A protein surface that mixes small hydrophobic patches with charges of both signs poses a double problem: a binder must cover the nonpolar atoms while leaving each charge either paired or solvated. The site here lies on a bacterial nucleotidyltransferase domain-containing protein, and the binder is an antibody Fv. All structures and effects described are computed, and none is measured.

Target sequence: MESENKNLLKLKELVTGFLKDEKVTILVFGSRARKENLPFSDVDIGIMPHNGFSDIKLALLREKIEDSSIPYKVDIVNLAEVSQGFRKEVLKDAVIWKD

Starting design: VH: QVQLVQSGAEVKKPGASVKVSCKASGYTFGILGISWVRQAPGQGLEWMGVIYGFDLKDYAQKLQGRVTMTTDTSTSTAYMELRSLRSDDTAVYYCARIEERALPVWGQGTTVTVSS VL: DIQMTQSPSSLSASVGDRVTITCRASEDIRDYLSWYQQKPGKAPKLLIYAADRLQTGVPSRFSGSGSGTDFTLTISSLQPEDFATYYCQQGGENWTFGQGTKLEIK

In silico complex, binder last:
């Protein structure tokens, strides 16, 4: 069945749409980037701001996802605020959703 | 679509340095990593190192101290410099873009010959 | 560095044969394994990523399997254009390649 593919596309459209006017790069990493995941596994999203990014906007995005019909547990990370080691691991996995 | 175009062939003497360029097009440069891989004549592929966005780098241990990888986002170009060249550095040098822990896009290769 | 050992180093086969190439990692690399095809004078071409995912544009006769330390590339029915050298690569810490497997026409 293609239901997982539809749900991931729905998540992509929600996230990229919510952030469409922000100067950010949106990445998917971890098991979802490599498509090794099982249904209903976590989705890891990285946001890399080009020129600063509001923590309030991030919180609103998390709330919008939580209020949606998307069945995943979605983890969203501001990549400007993580360690170099974690950022490097993200960039090894990454697929770009939005530049 | 996505392309990596490398600088031309180089002939160097032992002890010199070489700097190979890798110009990216067809995507936004500066976030995804560029890996450098070389292949000596008749030999297998040897990973040299990688540079990611945010100036994050990893170099192969045997090349640590002799290699420097940089990027210039204004020209969408990655660079690999290898110093203190030896005859066994004679190889074709490739750049490749990292995605999903693999190398889906490669440059055409740059032949570097080190001879006295 | 993680060592990647391919077997066999070379292989002779005929068009239509099923071919299997193996790759063993010295440490658990989960599914961080990719396979490449290289023809003389050309850059390598990605075939398989994440151990078993087929790259866009690669024929479905190519498949990958395995996880952890043991991985396999299979060509189900060999075609004339498949005679090349094949490499595995781990995408964990050091991105090391296997030594390669040369596939020749019998």
């Amino acid at each position: 069945m293609e239901s997982e593919n539809k749900n991931l596309l729905k998540l992509k459209e929600l996230v990229t749409g919510f952030l469409k006017d922000e100067k950010v790069t949106i990445l998917v990493f971890g098991s979802r980037a490599r498509k090794e995941n099982l249904p209903f596994s976590d989705v890891d999203i990285g946001i890399m701001p080009h020129n600063g990014f509001s923590d309030i906007k991030l919180a609103l995005l998390r709330e919008k996802i939580e209020d949606s019909s998307i069945p995943y547990k979605v983890d969203i990370v501001n990549l400007a605020e993580v360690s170099q080691g974690f950022r490097k691991e993200v960039l090894k996995d990454a697929v770009i959703w939005k530049d | 679509q996505v392309q990596l175009v490398q600088s031309g062939a180089e002939v160097k003497k032992p002890g010199a340095s070489v700097k190979v360029s890798c110009k990216a097009s067809g995507y936004t440069f500066g976030i995804l990593g560029i890996s450098w891989v070389r292949q000596a004549p008749g030999q297998g592929l040897e990973w040299m190192g990688v540079i990611y966005g945010f100036d994050l780098k990893d170099y192969a241990q045997k090349l640590q101290g002799r290699v420097t990888m940089t990027t210039d986002t204004s020209t969408s170009t990655a660079y690999m410099e290898l110093r203190s060249l030896r005859s066994d550095d004679t190889a074709v040098y490739y750049c490749a873009r990292i995605e999903e822990r693999a190398l889906p896009v490669w440059g055409q290769g740059t032949t570097v010959t080190v001879s006295s | 560095d993680i060592q990647m050992t391919q077997s066999p180093s070379s292989l002779s086969a005929s068009v239509g044969d099923r071919v299997t190439i193996t790759c063993r990692a010295s440490e658990d690399i989960r599914d961080y394994l990719s396979w490449y095809q290289q023809k003389p004078g050309k850059a390598p071409k990605l075939l398989i990523y994440a151990a078993d995912r087929l790259q866009t544009g690669v024929p479905s006769r190519f498949s990958g399997s395995g996880s952890g330390t043991d991985f396999t590339l299979t060509i189900s029915s060999l075609q004339p254009e498949d005679f090349a050298t094949y490499y595995c690569q781990q995408g964990g810490e050091n991105w090391t390649f296997g030594q390669g497997t040369k596939l020749e026409i019998k």

The prefixes H: and L: mark the binder's heavy and light chains, and unprefixed residues belong to the target. Numbering is sequential along each chain. Every step modifies the incumbent, the best design so far, and its replacements are carried forward only where stated.

Step 1, H:p.Tyr52Gly + L:p.Ala50His, reduces predicted binding. In the starting design, H:Tyr52 of CDR-H2 lies against Lys88, Leu91 and Lys92, while L:Ala50 of CDR-L2 only grazes Arg34. Glycine would give up the ring's packing, but the variant has no reliable pose to confirm this.

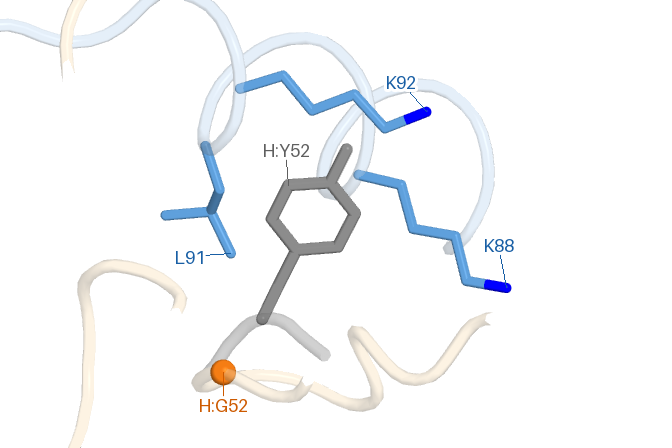
H:p.Tyr52Gly is shown with the old side chain in gray, the new residue in orange, and target Lys88, Leu91 and Lys92 in blue. Each close-up shows one of several predicted models, with close polar atoms joined by dashes; the text follows the consensus of the predictions, so the two can differ.

Step 2, H:p.Leu56Tyr + H:p.Asp58Ala + L:p.Ala50Tyr, is strongly disfavored by the calculation. In CDR-H2, H:Leu56 rests on Gln84, Arg87 and Lys88, and H:Asp58 forms a salt bridge with Lys88. The new pose is uncertain, but alanine cannot keep that bridge, and either tyrosine may be too bulky.

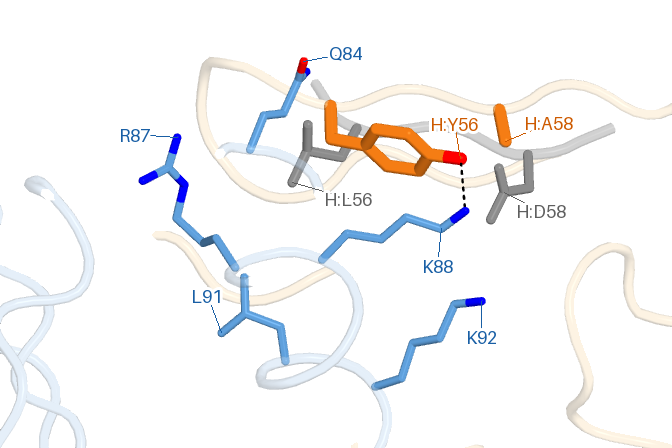
H:p.Leu56Tyr + H:p.Asp58Ala appears with Gln84, Arg87 and Lys88.

In step 3, H:p.Leu32Tyr + H:p.Leu56Gln + L:p.Arg30His is expected to hurt considerably. H:Leu32 of CDR-H1 contacts Ile96, whereas L:Arg30 of CDR-L1 has no consistent partner. Exchanging two packing leucines for more polar residues plausibly costs hydrophobic contact, although the variant cannot be placed with confidence.

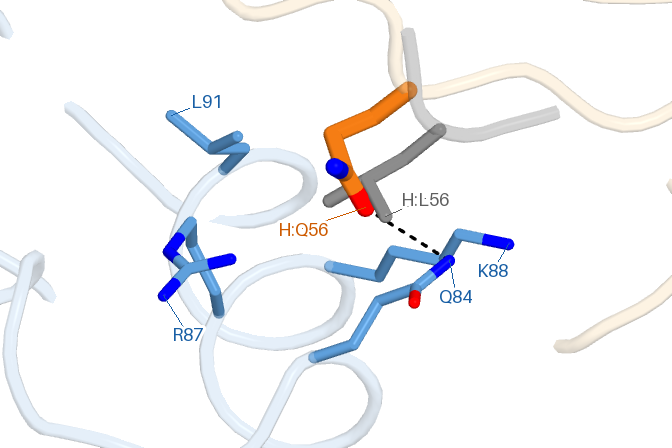
H:p.Leu56Gln is drawn beside Gln84, Arg87, Lys88 and Leu91.

Step 4, H:p.Tyr52Gln + H:p.Gly53Glu + L:p.Gly91Pro, is predicted to diminish binding sharply. H:Gly53 sits just within reach of Leu91, as L:Gly91 of CDR-L3 does of Lys92. No dependable pose emerges; possible causes include the lost ring, a charge beside Leu91 and restricted loop backbones.

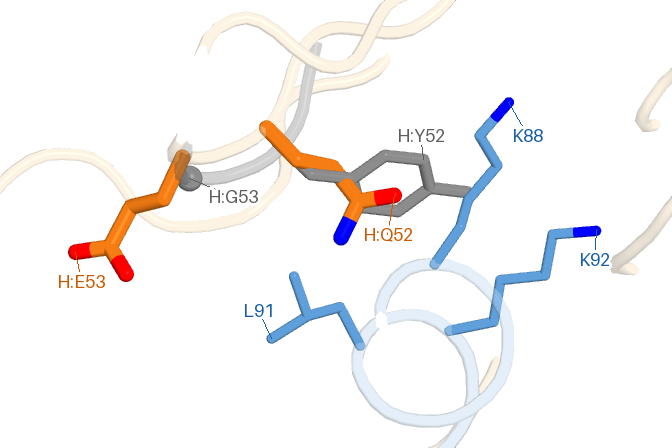
H:p.Tyr52Gln + H:p.Gly53Glu is overlaid on the earlier pose, with Lys88, Leu91 and Lys92.

With H:p.Tyr52Arg + H:p.Glu99Leu in step 5, predicted binding is greatly reduced. H:Glu99 of CDR-H3 skims Lys92, Ala94 and Val95. The variant's placement is unresolved, but adding a cation and removing an anion near Lys92 probably suits this lysine-bearing helix poorly.

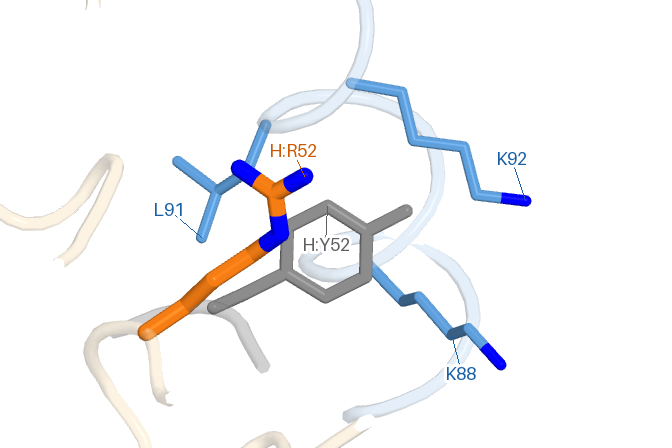
H:p.Tyr52Arg is shown against Lys88, Leu91 and Lys92.

Step 6, H:p.Phe29Tyr + H:p.Ile98Val + L:p.Gly92Asp, improves predicted binding and becomes the incumbent. In CDR-H1, H:Phe29 has no lasting contact, whereas H:Tyr29 lies against Lys23, His50 and Asp99, hydrogen-bonds to Lys23 and pairs its backbone with that of Asp99. H:Val98 of CDR-H3 retains the packing on Lys92, and L:Asp92 of CDR-L3 retains a backbone hydrogen bond to it. H:Thr28 gives up its hold on Asp99, and H:Asp58 its packing on Lys88. Tyrosine, with a hydroxyl suited to this polar edge, is the likeliest contributor, though its effect is not isolated.

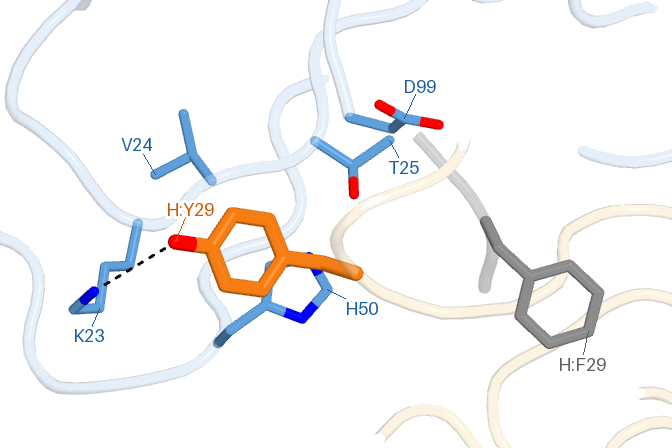
H:p.Phe29Tyr appears with Lys23, His50 and Asp99, the old binder laid onto the new pose.

Step 7, H:p.Phe54Trp + H:p.Glu99Arg + H:p.Arg101Lys, is heavily disfavored by the calculation. H:Phe54 of CDR-H2 covers Met48 and Leu91, and H:Arg101 of CDR-H3 bridges Glu89 and Asp93. Without a trustworthy pose, crowding by tryptophan and disrupted charge pairing remain conjectures.

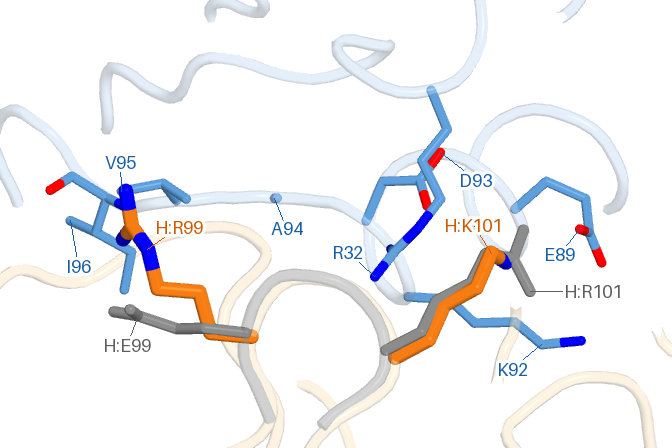
H:p.Arg101Lys + H:p.Glu99Arg is overlaid on the earlier pose, with Glu89, Lys92, Asp93 and Val95.

In step 8, H:p.Phe54Gly + H:p.Val98Ala causes a large drop in predicted binding. Neither smaller residue keeps a steady contact, so their packing on Met48, Leu91 and Lys92 disappears. Backbone hydrogen bonds from H:Glu100 to Asp93 and from L:Asp92 to Lys92 also go, suggesting that nonpolar packing helps position the polar contacts.

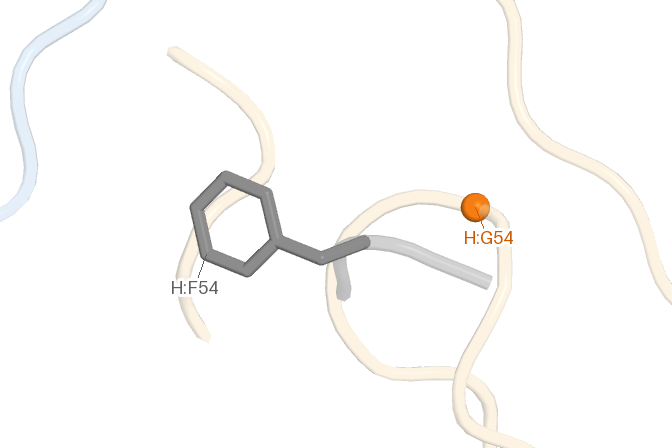
H:p.Phe54Gly is shown with the old binder laid onto the new pose and no target residue near enough to draw.

Step 9, L:p.Asp31Tyr + L:p.Asp92Asn, is expected to hurt. In CDR-L1, L:Tyr31 leans on Lys35 where the aspartate only brushes Arg32, and L:Asp52 gains a salt bridge to Lys35. However, L:Asn92 lacks the backbone hydrogen bond to Lys92, H:Phe54 leaves Leu91 and H:Val98 leaves Lys92. These central losses appear to outweigh the peripheral gains.

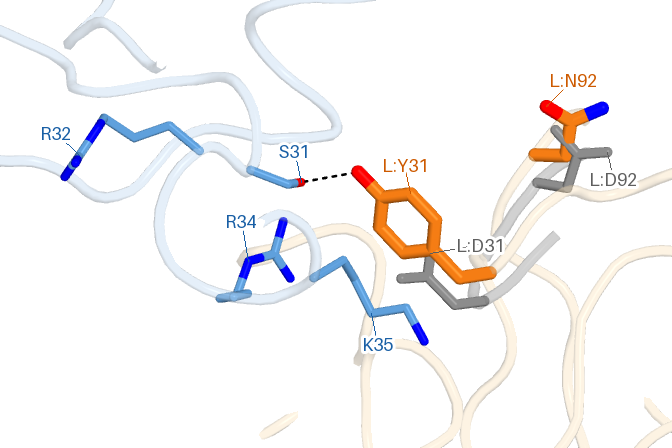
L:p.Asp31Tyr + L:p.Asp92Asn is drawn with Arg32, Arg34 and Lys35.

Step 10, H:p.Thr28Asp + L:p.Glu93Trp, is predicted to diminish binding greatly. H:Thr28 of CDR-H1 lightly touches Asp99, which might repel an aspartate. Replacing L:Glu93 of CDR-L3 removes a like charge near Glu89 but adds considerable bulk. The pose is too uncertain to identify the cause.

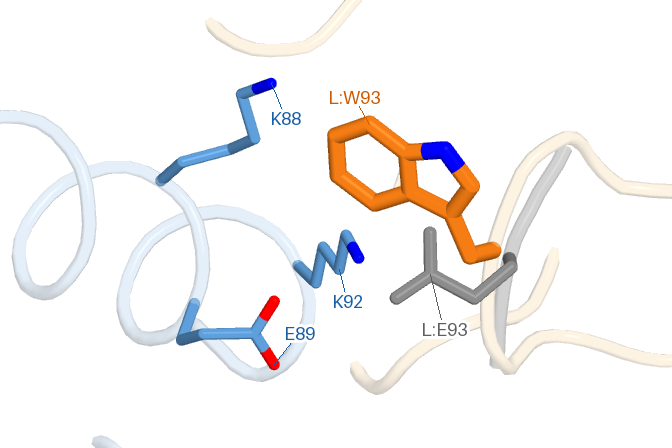
L:p.Glu93Trp is overlaid on the earlier pose, with Lys88, Glu89 and Lys92.

For H:p.Tyr52Phe + L:p.Asp31His in step 11, predicted binding is much reduced. H:Phe52 keeps the tyrosine's packing partners, and L:His31 gains a hydrogen bond to the Arg34 backbone, so the local contacts do not explain the result. The cost may lie elsewhere: H:Phe54 loses Leu91, while H:Val98 and L:Asp92 lose their grip on Lys92.

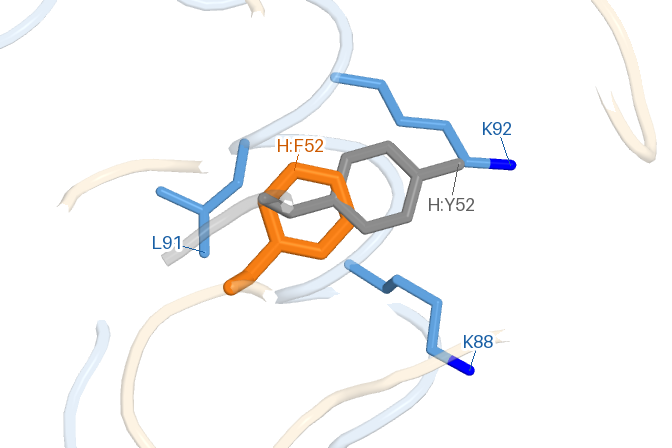
H:p.Tyr52Phe appears beside Lys88, Leu91 and Lys92.

Step 12, H:p.Tyr52Asn + H:p.Phe54Ile, is expected to hurt badly. Both aromatic rings adjoining Leu91 are removed, and no credible pose results. The smaller side chains presumably cannot span the surface from Met48 to Lys92.

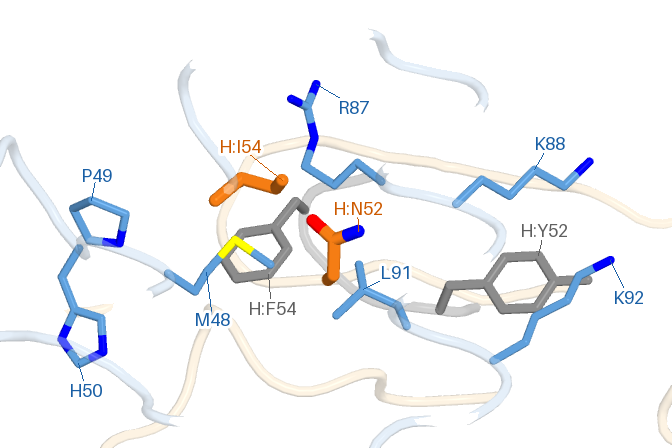
H:p.Phe54Ile + H:p.Tyr52Asn is shown with Met48, Lys88, Leu91 and Lys92.

Step 13, H:p.Tyr29Phe + H:p.Val98Ala + L:p.Arg30Glu, is strongly disfavored by the calculation. None of the new residues holds a contact. This removes the H:Tyr29 network, the valine's packing on Lys92 and the salt bridge that L:Arg30 makes with Glu36 in this incumbent. The pose shifts, with H:Thr28 regaining Asp99 and H:Ile31 reaching Leu27, evidently too little to compensate.

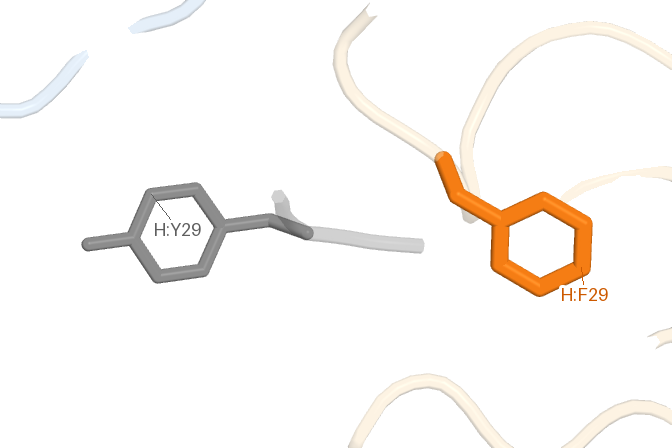
H:p.Tyr29Phe is shown with the old binder laid onto the new pose and no target residue within drawing range.

In step 14, H:p.Phe54His + L:p.Ala50Trp reduces predicted binding. L:Trp50 lies against Arg34 where alanine merely grazes Arg32, but H:His54 loses Met48 and Leu91, and H:Tyr29 stops packing against Lys23. The more polar imidazole is probably a poor match for the hydrophobic patch.

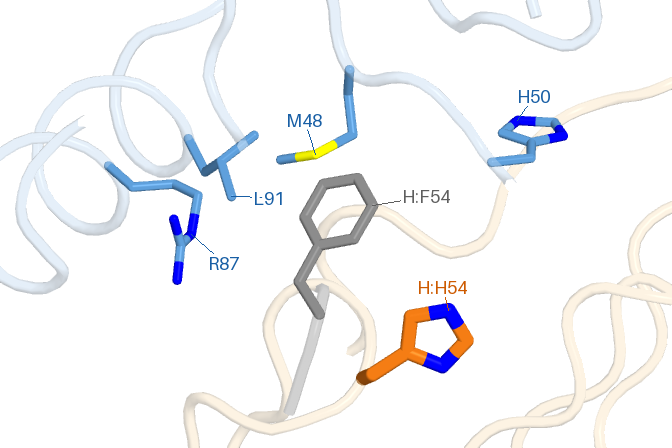
H:p.Phe54His is drawn with Met48, His50, Arg87 and Leu91.

Step 15, H:p.Glu100Arg + L:p.Arg30Ser, is predicted to boost binding, and both replacements are kept. In CDR-H3, H:Arg100 preserves the glutamate's contact with Val95 and backbone pairing with Asp93. It trades a hydrogen bond to Arg32 for one to the Ala33 backbone, extends along Ala33 and Arg34, and takes over the Glu36 salt bridge that L:Ser30 cannot make. Nearby, L:Asp31 pairs with Arg34 and L:Asp52 with Lys35. Arginine's long stem and charged tip seem to suit this mixed surface, although the serine may also contribute.

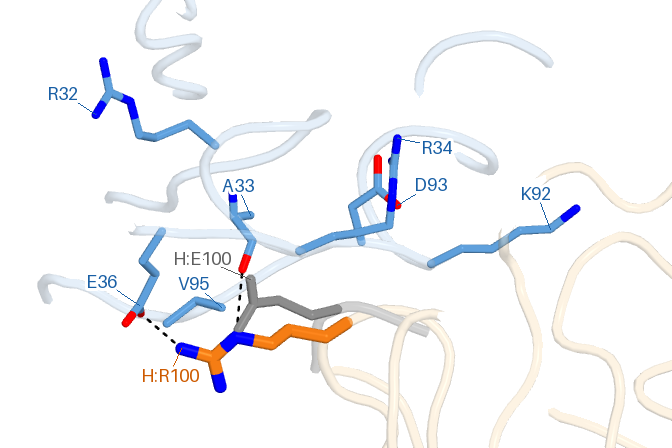
H:p.Glu100Arg appears with Ala33, Arg34, Glu36, Asp93 and Val95.

Step 16, H:p.Gly53Pro + H:p.Leu56Ile, is favored by the calculation and gives the new incumbent. H:Pro53 fits against Met48 and Leu91, where glycine offers almost no surface, and H:Ile56 keeps the leucine's partners. H:Leu32 gains Leu27 and H:Phe54 a backbone hydrogen bond to Gln84, while H:Arg101 loses packing on Asp93. Proline plausibly fills nonpolar space and stiffens the loop, but its share cannot be separated from the isoleucine's.

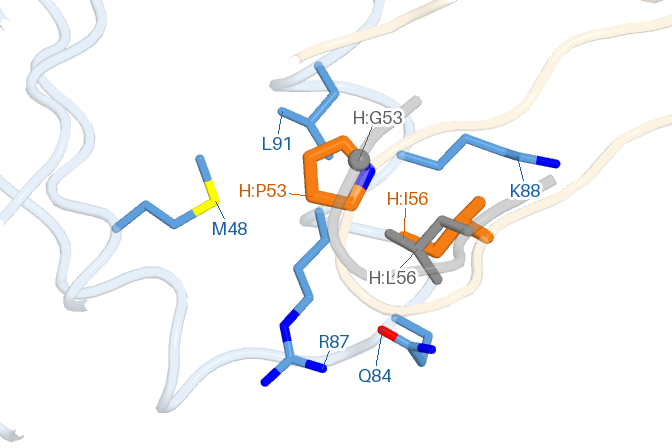
H:p.Leu56Ile + H:p.Gly53Pro is shown with Met48, Gln84, Arg87, Lys88 and Leu91.

With H:p.Phe54Gln + H:p.Arg100Lys in step 17, predicted binding falls steeply. H:Gln54 hydrogen-bonds to Arg87 but forfeits the ring's packing on Met48, Leu79 and Arg87. H:Lys100 packs as arginine does, yet misses the Glu36 salt bridge and the Ala33 hydrogen bond, suggesting that those contacts need the guanidinium's reach.

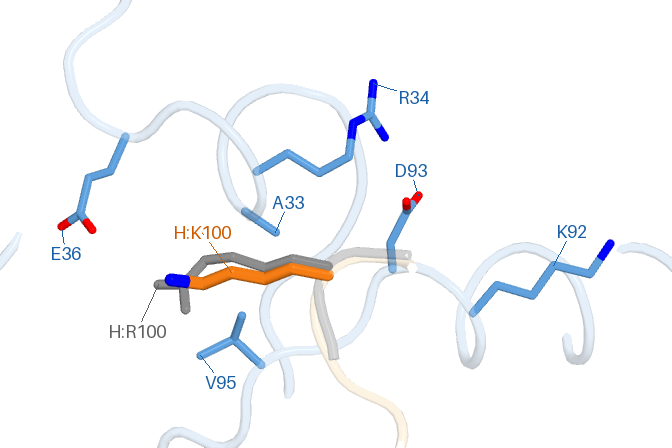
H:p.Arg100Lys is drawn beside Ala33, Arg34, Glu36 and Val95.

Step 18, H:p.Arg101Lys + L:p.Tyr32Lys, is expected to hurt. H:Lys101 keeps the salt bridge to Asp93 but loses the one to Glu89. In CDR-L1, L:Tyr32 rests on Arg34, whereas L:Lys32 finds no stable partner, perhaps because of charge repulsion. L:Trp95 also loses its contact with Lys92.

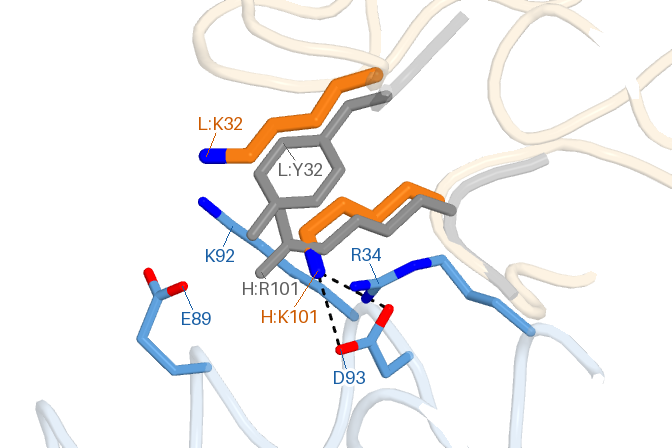
H:p.Arg101Lys + L:p.Tyr32Lys appears with Arg34, Glu89, Lys92 and Asp93.

The best design overall is that of step 16, with predicted binding greatly improved over the start and a confidently modelled interface. It carries H:p.Phe29Tyr + H:p.Gly53Pro + H:p.Leu56Ile + H:p.Ile98Val + H:p.Glu100Arg + L:p.Arg30Ser + L:p.Gly92Asp.

Final design: VH: QVQLVQSGAEVKKPGASVKVSCKASGYTYGILGISWVRQAPGQGLEWMGVIYPFDIKDYAQKLQGRVTMTTDTSTSTAYMELRSLRSDDTAVYYCARVERRALPVWGQGTTVTVSS VL: DIQMTQSPSSLSASVGDRVTITCRASEDISDYLSWYQQKPGKAPKLLIYAADRLQTGVPSRFSGSGSGTDFTLTISSLQPEDFATYYCQQGDENWTFGQGTKLEIK

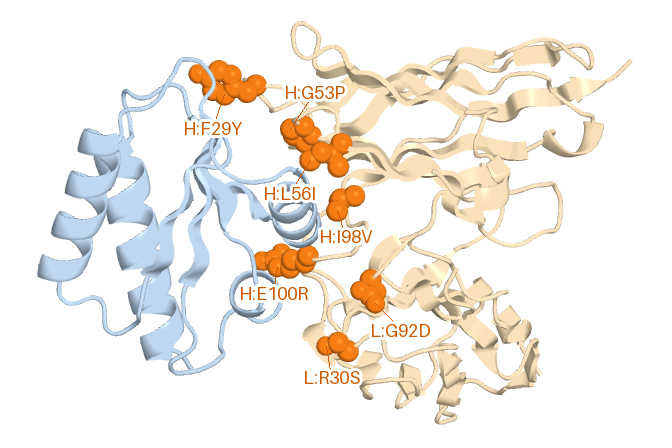
The whole final complex shows the target in pale blue, the binder in pale orange, and side chains that differ from the start as orange spheres.

Because every step combines replacements, preferences at single positions are inferences. The predictions favor a largely nonpolar CDR-H2 face over Met48 and the Gln84 to Lys92 helix: aromatic H:Tyr52 and H:Phe54, compact H:Pro53 and aliphatic H:Ile56. They also favor a branched residue such as H:Val98 against Lys92, supported by L:Trp95 and the L:Asp92 backbone, and the polar aromatic H:Tyr29 beside Lys23, His50 and Asp99.

Around this core, the predictions favor long-reaching arginines, with H:Arg100 meeting Glu36 and H:Arg101 spanning Glu89 and Asp93. The acidic H:Asp58, L:Asp31 and L:Asp52 complement Lys88, Arg34 and Lys35. The choices to avoid are those recurring in disfavored designs: replacing either CDR-H2 aromatic, trimming H:Val98 to alanine, and substituting lysine for either of these arginines.